Binder design notes: DUF3368 domain-containing protein (bacterial)

Target, DUF3368 domain-containing protein: MKKGATFDSSFWVHAVYLDLVDFLLSDFELFCARAVEKELGRDNPTSLRLKALLAERGIKQAAPKSEKIRLYGDGERSAINLALERKLLLLIDDWRPYEAAQAAGVEVVNSLAYLVGLYQQKRVTPERALSALVRITRRGTLRPEWIQSAVRIVSAIRRKGEN
Starting binder, a 90-residue minibinder: DKFLEELLKEIEKSSSAREALVAVMKKLQEEVAKGKSKKEMKKILKKVYKKFLKKFPSKEDRKEITLRFLNFGIIMGLADEVEEVILENE

Predicted starting complex, target first:
């Protein structure tokens, strides 16, 4: 019923900042590679949120059985290989591993596209979507041109809806 | 023209929206990299989006298709074009 998805560590951090986690849990059966959990570290808000969800079995822990993709970064490599072998959607924000996954035939989506998708489905208000985009801009870890594109979509849909 | 026909055929033969999206989005990204104009891309995206919705009309598939088109628009700098295509088909 729910489609399977996995993510890398940067996507998880961005999902927490963008307030996407509950929506992701509603939309997907989520898997987390052990290497991704390790990369998030310990005793910080984003890692603690993930640990709680793993303990509650809201997210399932997994590991890839092989390494067909050999990128730098244990978390990225594990997430891509898990997605490839289990045919999962890969939720990923970093451009270089995004390209590698797509070239290997993995379906990929970034956090901003997911947020805008929620807005398009009217599951978040324009105000909530814009507030999230302001928060992630201040973090400085997503490409500005991608954020600008998301803002343009949310602003254009908001103006049309106000008519 | 020949390129568009190949994309539409790829969608028609696919058994799932996911398979078709993986194949089609890769080819669309390659065309942007070759320098195809935003105007040309919008025409292709409009026909491809309509074909996807016709072949895979379920509520779940429509959500996945729309998400992938939004992702393509954001990543490739075609956000305005993708938004217009989506809105025309609401």
């Amino acid at each position: 019923m729910k489609k399977g998805a996995t993510f890398d560590s940067s996507f998880w951090v961005h999902a927490v900042y963008l307030d996407l986690v509950d929506f992701l849990l509603s939309d997907f059966e989520l898997f987390c590679a052990r290497a991704v959990e390790k990369e998030l570290g310990r005793d910080n808000p984003t890692s603690l949120r993930l640990k709680a969800l793993l303990a509650e079995r809201g997210i399932k822990q997994a590991a890839p059985k092989s390494e067909k993709i050999r990128l730098y970064g244990d978390g990225e490599r594990s997430a891509i290989n898990l997605a490839l072998e289990r045919k999962l959607l890969l939720l990923i924000d970093d451009w270089r591993p995004y390209e590698a996954a797509q070239a290997a035939g993995v379906e990929v989506v970034n956090s901003l596209a997911y947020l805008v998708g929620l807005y398009q489905q009217k599951r978040v208000t324009p105000e909530r979507a814009l507030s999230a985009l302001v928060r992630i801009t201040r973090r400085g870890t997503l490409r500005p041109e991608w954020i600008q594109s998301a803002v343009r979509i949310v602003s254009a849909i908001r103006r049309k809806g106000e008519n | 023209d020949k390129f568009l026909e190949e994309l539409l055929k790829e969608i028609e033969k696919s058994s799932s929206a996911r398979e078709a999206l993986v194949a089609v989005m890769k080819k669309l990204q390659e065309e942007v990299a070759k320098g195809k104009s935003k105007k040309e891309m919008k025409k292709i995206l409009k026909k491809v989006y309509k074909k996807f919705l016709k072949k895979f009309p379920s509520k779940e598939d429509r959500k996945e298709i729309t998400l992938r088109f939004l992702n393509f628009g954001i990543i490739m700098g075609l956000a305005d074009e993708v938004e217009e295509v989506i809105l025309e088909n609401e």

Everything said here about structure and binding was computed; none of it was measured in a lab.

Round 1 made three changes to the starting binder: R to P at position 68, N to M at position 71 and E to S at position 83. On helix 4, R68 formed a salt bridge with the target's E107 and a hydrogen bond to the backbone of V108, while N71 hydrogen-bonded to Y98 and the backbone of N110. On helix 5, E83 lay against I153. The binder's predicted grip on the target was loosened, and by a large margin, so the starting sequence stayed the parent. The model no longer placed the binder dependably, so no new contacts can be read. Proline tends to break helices, which may have contributed, but the three changes can't be separated.

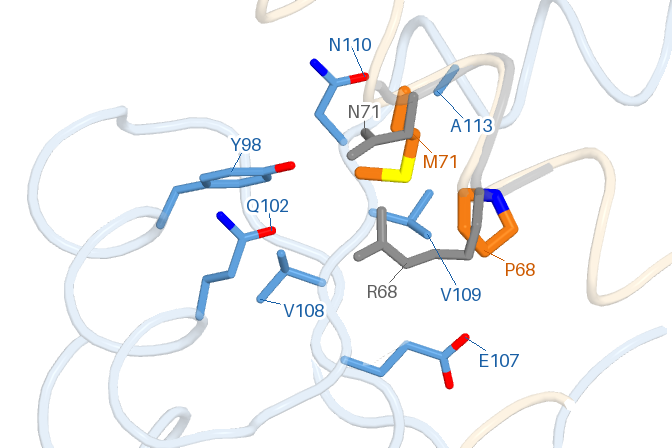
Close-up of N71M and R68P laid onto the earlier design's pose, old side chains gray, new ones orange, with the target's Y98, Q102, E107, V108, V109, N110 and A113 in blue. These views use one predicted model apiece and draw its polar contacts as dashes; some don't hold up in repeat predictions, and the text doesn't count them.

Round 2 changed I to V at position 86, on helix 5, where the isoleucine had no lasting contact with the target. Against the parent sequence, the V86 variant was predicted to tie on affinity, and it was not carried forward. V86 now rested on the target's Q120. Both side chains are nonpolar and similar in size, which probably explains the small effect.

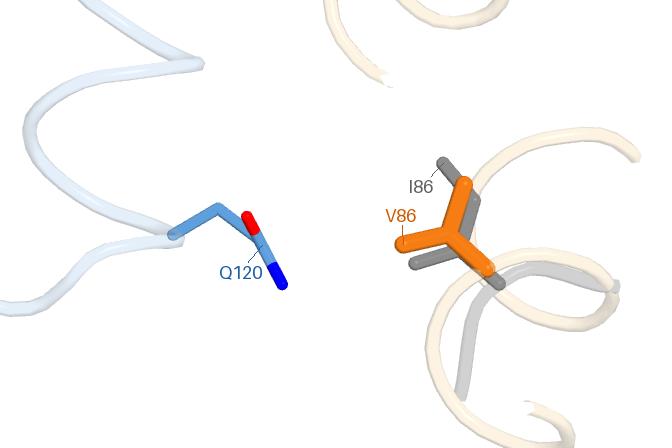
Close-up of I86V beside the target's Q120.

Round 3 changed E to Q at position 90, in the loop at the binder's C-terminus, where E90 made only slight contact with the target's Q120. With Q90, the predicted association seemed to hold, and the parent stayed as it was. Q90 had no lasting contact of its own. The charge was probably dispensable because so little of the target was near it.

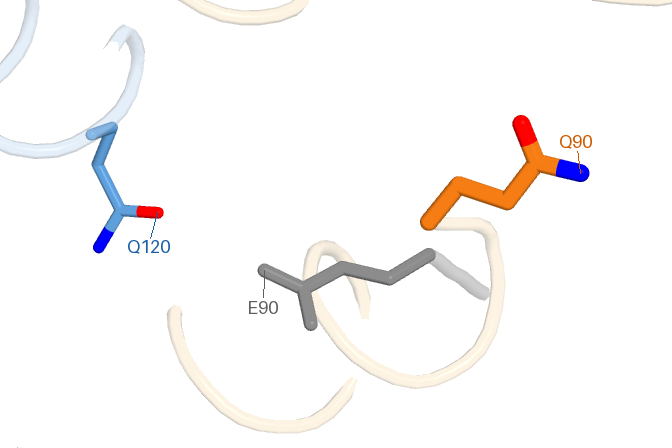
Close-up of E90Q beside the target's Q120.

Round 4 changed E to R at position 64, on helix 4. E64 formed a salt bridge with the target's K3 but also sat close to E107, which carries the same negative charge. I'd call this change a predicted winner for binding the target, and R64 became part of the parent sequence. The arginine formed a salt bridge with E107 and lay against K3, despite their like charges. Replacing a repulsion at E107 with an attraction is the likely reason.

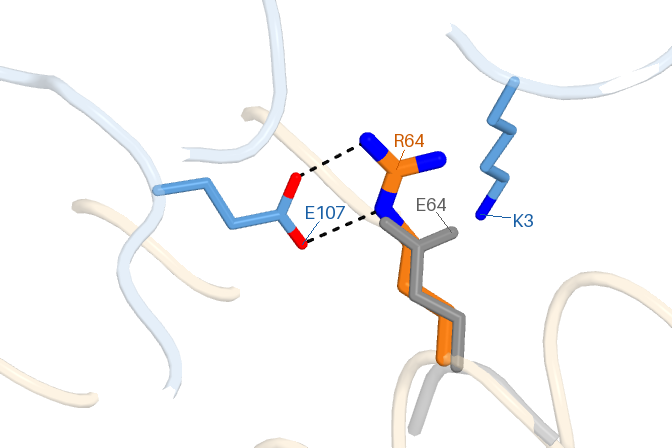
Close-up of E64R with the target's K3 and E107.

Round 5 changed R to K at that same position 64, where the arginine paired with the target's E107 and lay along K3. If we introduce this lysine, what the model shows is looser binding, so R64 was kept. K64 still lay against K3, but its salt bridge with E107 was gone. Losing that pairing while staying beside another positive charge probably cost affinity.

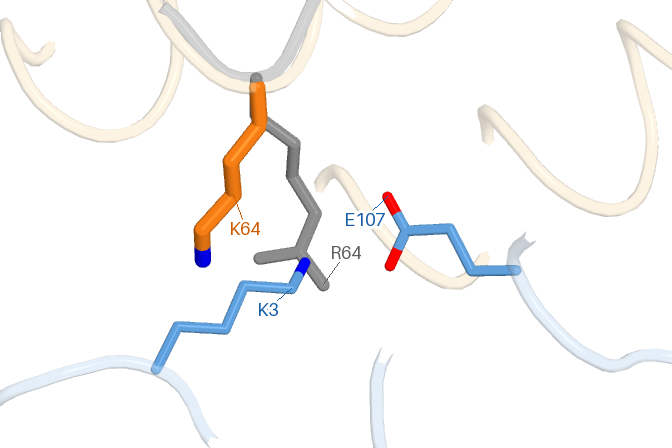
Close-up of R64K with the target's K3 and E107.

Round 6 changed R to E at position 18, on helix 2, where R18 hydrogen-bonded to the backbone of the target's G105. The binder's predicted grip was kept about as it was, and R18 stayed in the parent. E18 made only slight contact with K3 and E107. Since even a reversed charge made little difference, this arginine probably contributed little in this setting.

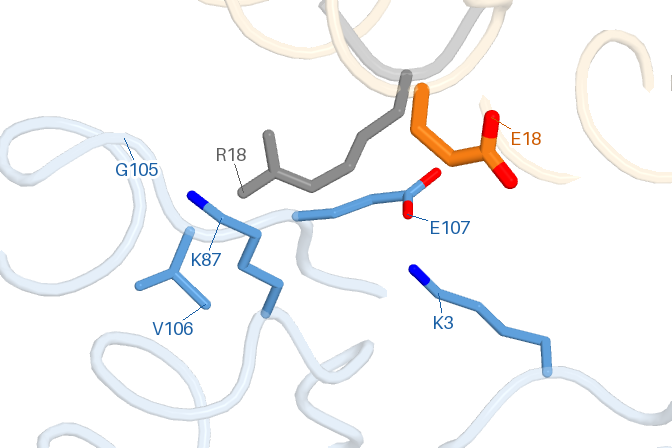
Close-up of R18E with the target's K3, K87, G105, V106 and E107.

Round 7 combined I to Y at position 74, D to N at position 80 and E to K at position 83. I74, on helix 4, sat among the target's L112, A113, V116, W146 and I153. On helix 5, D80 formed a salt bridge with R152, and E83 touched I153 and I157. Against the parent sequence, the triple variant was predicted to lose heavily on affinity and was dropped. The binder had no reliable modelled placement. A bulkier tyrosine in a nonpolar pocket and the loss of D80's charge are both plausible causes, but neither was isolated.

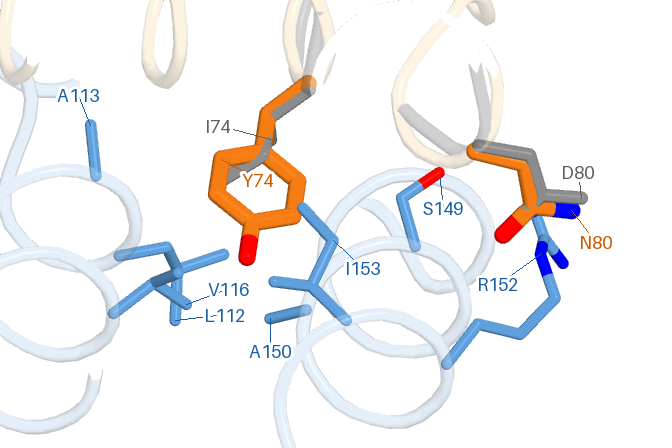
Close-up of I74Y and D80N laid onto the earlier design's pose, with the target's L112, A113, V116, S149, A150, R152 and I153.

Round 8 combined E to D at position 19, Q to S at position 29 and T to I at position 66. Q29, on helix 2, hydrogen-bonded to the target's Q102; E19, on the same helix, and T66, on helix 4, had no lasting contact. With these changes, the predicted association seemed to improve, and all three were carried forward. S29 kept the bond to Q102, while D19 and I66 still touched nothing steadily. Unchanged K26 and I75 gained contact with A103 and N110, but the contacts don't clearly explain the gain or show which change mattered.

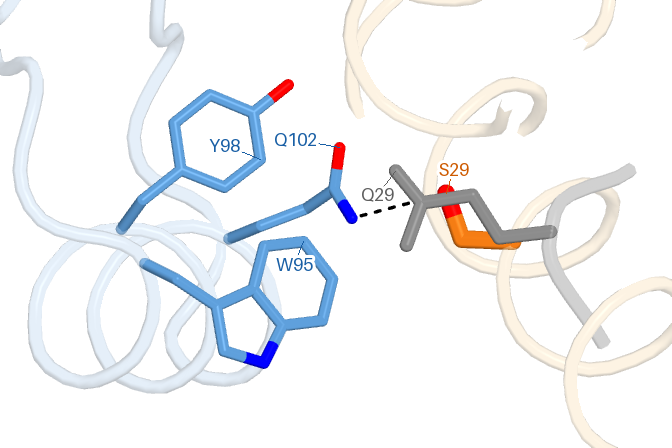
Close-up of Q29S with the target's W95, Y98 and Q102.

Round 9 combined R to L at position 18, A to N at position 79 and D to E at position 80. R18 now paired with the target's E107, A79 on helix 5 lay against S149 and I153, and D80 held its salt bridge with R152. I'd call this set a clear predicted loser for binding the target, and the parent was unchanged. No trustworthy pose came out. Placing a polar asparagine against I153 may have hurt, though the other two changes could equally be responsible.

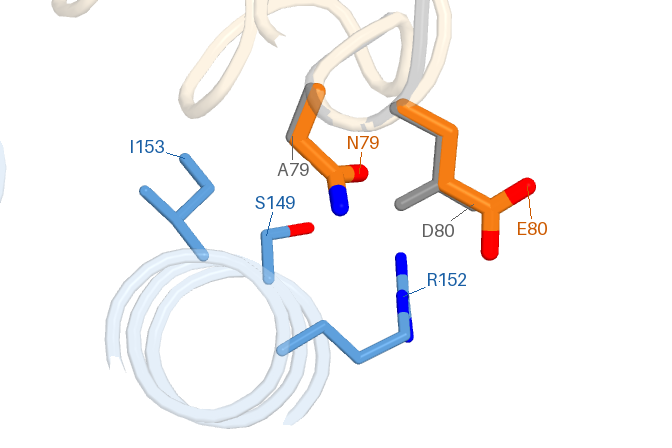
Close-up of A79N and D80E laid onto the earlier design's pose, with the target's S149, R152 and I153.

Round 10 changed E to A at position 83, where the glutamate lay against the target's I153. If we introduce this alanine, what the model shows is tighter binding, and A83 joined the parent sequence. A83 still touched I153, and nearby I66 and L70 gained contacts with Q120 and I153. Removing a charge from beside a nonpolar isoleucine is the likely benefit.

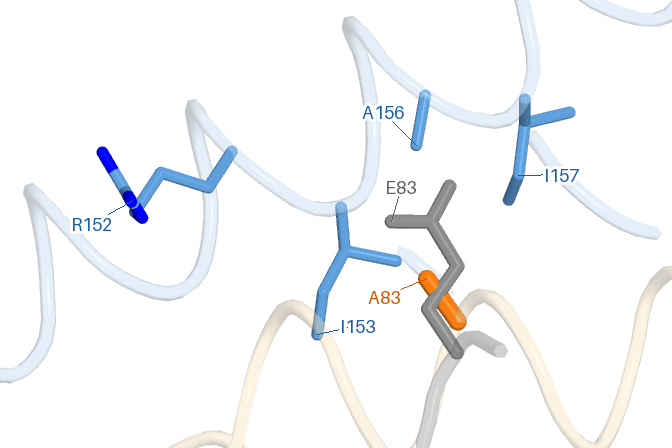
Close-up of E83A with the target's R152, I153, A156 and I157.

Round 11 changed G to E at position 77, in the loop between helices 4 and 5, where the glycine only grazed the target's S149. The binder's predicted grip was kept much as it was, and G77 was retained. E77 lay against E145, and the backbone of I75 gained a hydrogen bond to W146. The like charges of E77 and E145 may have offset that gain.

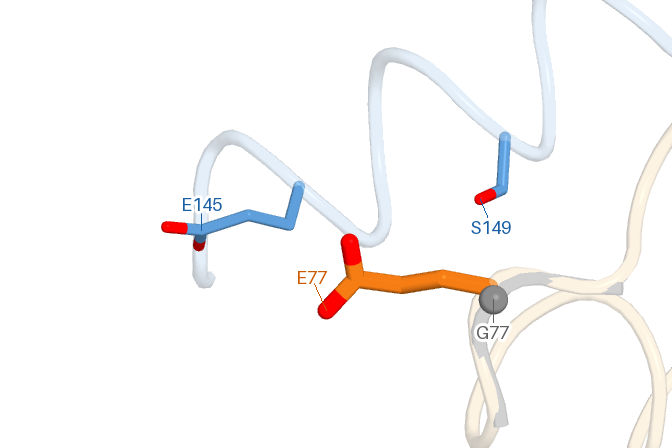
Close-up of G77E with the target's E145 and S149.

Round 12 combined N to R at position 71, I to V at position 75 and L to V at position 87. N71 hydrogen-bonded to the target's Y98 and the backbones of V108 and N110; I75, on helix 4, touched W95, Y98 and W146; L87, on helix 5, touched A156, I157 and K160. Against the parent sequence, this variant was predicted to lose on affinity, and it was set aside. R71 kept only the bond to Y98, V75 lost W95, and V87 lost A156. Smaller nonpolar side chains covering less surface could be part of the reason, with no way to divide the blame.

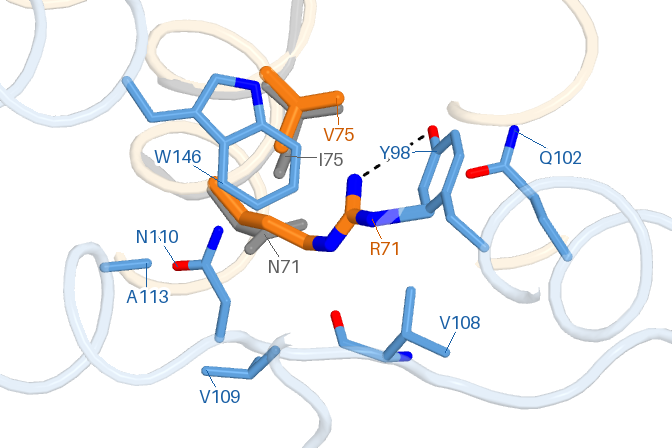
Close-up of N71R and I75V with the target's Y98, Q102, V108, V109, N110, A113 and W146.

Round 13 combined S to L at position 29, L to G at position 70 and D to E at position 80. S29 hydrogen-bonded to the target's Q102, L70 on helix 4 lay against V116 and I153, and D80 paired with R152. With these changes, the predicted association seemed to deteriorate badly, and none was kept. L29 touched Q102 without the hydrogen bond, G70 was left with faint contact, and E80 touched R152 without a salt bridge. Three weakened contacts fit the result, but their shares are unknown.

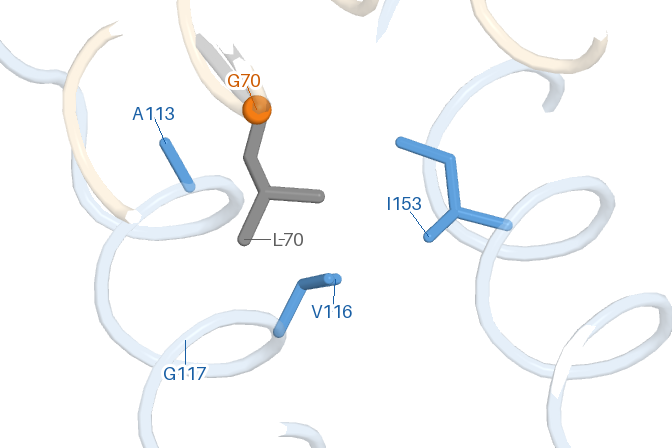
Close-up of L70G with the target's A113, V116, G117 and I153.

Round 14 combined L to S at position 67, L to I at position 70 and A to P at position 79. L67, on helix 4, lay against the target's V109 and A113, L70 against V116 and I153, and A79 against S149 and I153. I'd call the set neutral for predicted binding, and the parent stood. S67 kept only a trace of V109, while I70 reached A113, V116 and Q120, and P79 added R152. These gains may have balanced the loss at position 67.

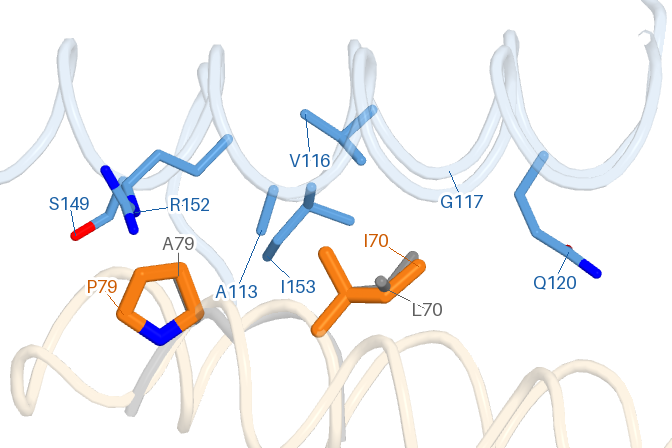
Close-up of L70I and A79P with the target's A113, V116, G117, Q120, S149, R152 and I153.

Round 15 combined K to L at position 63, R to L at position 68 and I to F at position 75. K63, on helix 4, sat near the target's like-charged R123; R68 paired with E107 and hydrogen-bonded to the backbone of V108; I75 touched W95, Y98 and W146. If we introduce all three, what the model shows is looser binding, so the parent was kept. L63 moved onto D27, F75 kept the same three neighbors, and L68 touched E107 without pairing. The missing charge at position 68 is a plausible cause, though not an isolated one.

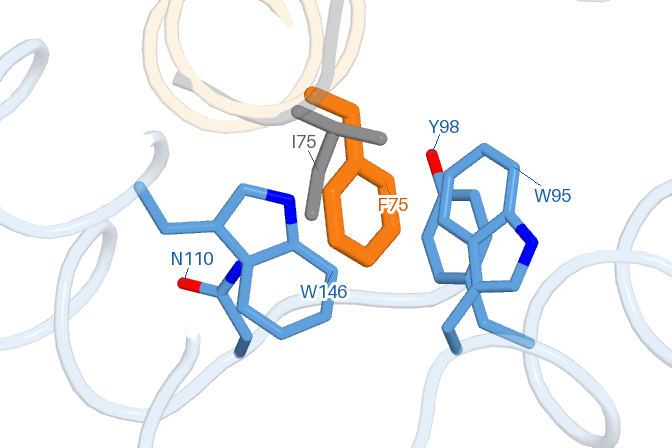
Close-up of I75F with the target's W95, Y98, N110 and W146.

Round 16 combined V to E at position 22, N to E at position 71 and A to V at position 83. V22, on helix 2, lay against the target's G105 and E107; N71 held its bonds to Y98 and the backbones of V108 and N110; A83 touched I153. The binder's predicted grip was greatly loosened, and the parent was unchanged. The model gave no dependable placement. E22 would put a negative charge near E107, a likely problem, but the three changes came together.

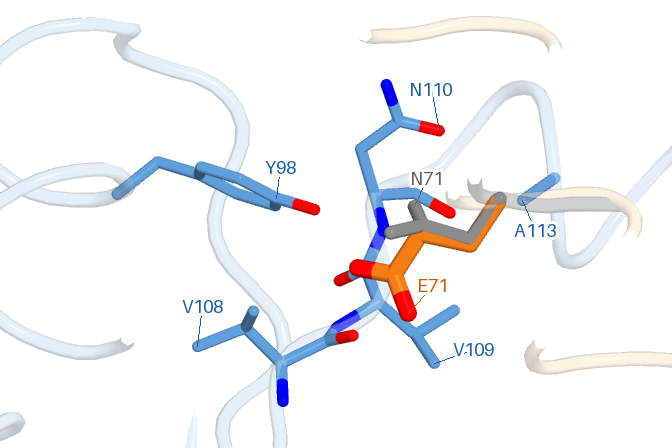
Close-up of N71E laid onto the earlier design's pose, with the target's Y98, V108, V109, N110 and A113.

The best design was therefore the round 10 sequence, carrying E19D, Q29S, E64R, T66I and E83A, and predicted to bind far better than the starting binder.
Final binder: DKFLEELLKEIEKSSSARDALVAVMKKLSEEVAKGKSKKEMKKILKKVYKKFLKKFPSKEDRKRIILRFLNFGIIMGLADEVAEVILENE

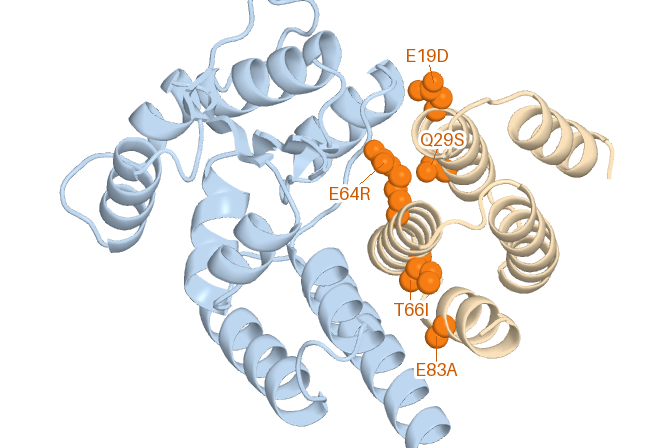
The whole final complex, target pale blue and binder pale orange, with the side chains that differ from the start shown as orange spheres.

What the predictions favor against this target is a nonpolar core with matched charges around it. The clearest lessons come from single changes: arginine at position 64, which pairs with the target's E107 where glutamate and lysine did not, and a small, uncharged alanine at position 83 beside I153. In the core, I74, I75 and L70 cover the target's nonpolar patch around V116, W146 and I153. Isoleucine was tolerated at position 70, but glycine there came with a heavy loss. N71 binds Y98 and nearby backbone, R68 pairs with E107, and D80 pairs with R152; every set that replaced one of these was predicted to be worse, though none was tested alone. Serine at position 29 can keep the bond to Q102. Positions 18, 77, 86 and 90 each tolerated a single change, so they look like less important places to spend effort. The things to avoid are negative charge facing E107 and, more tentatively, polar or oversized side chains in the nonpolar core.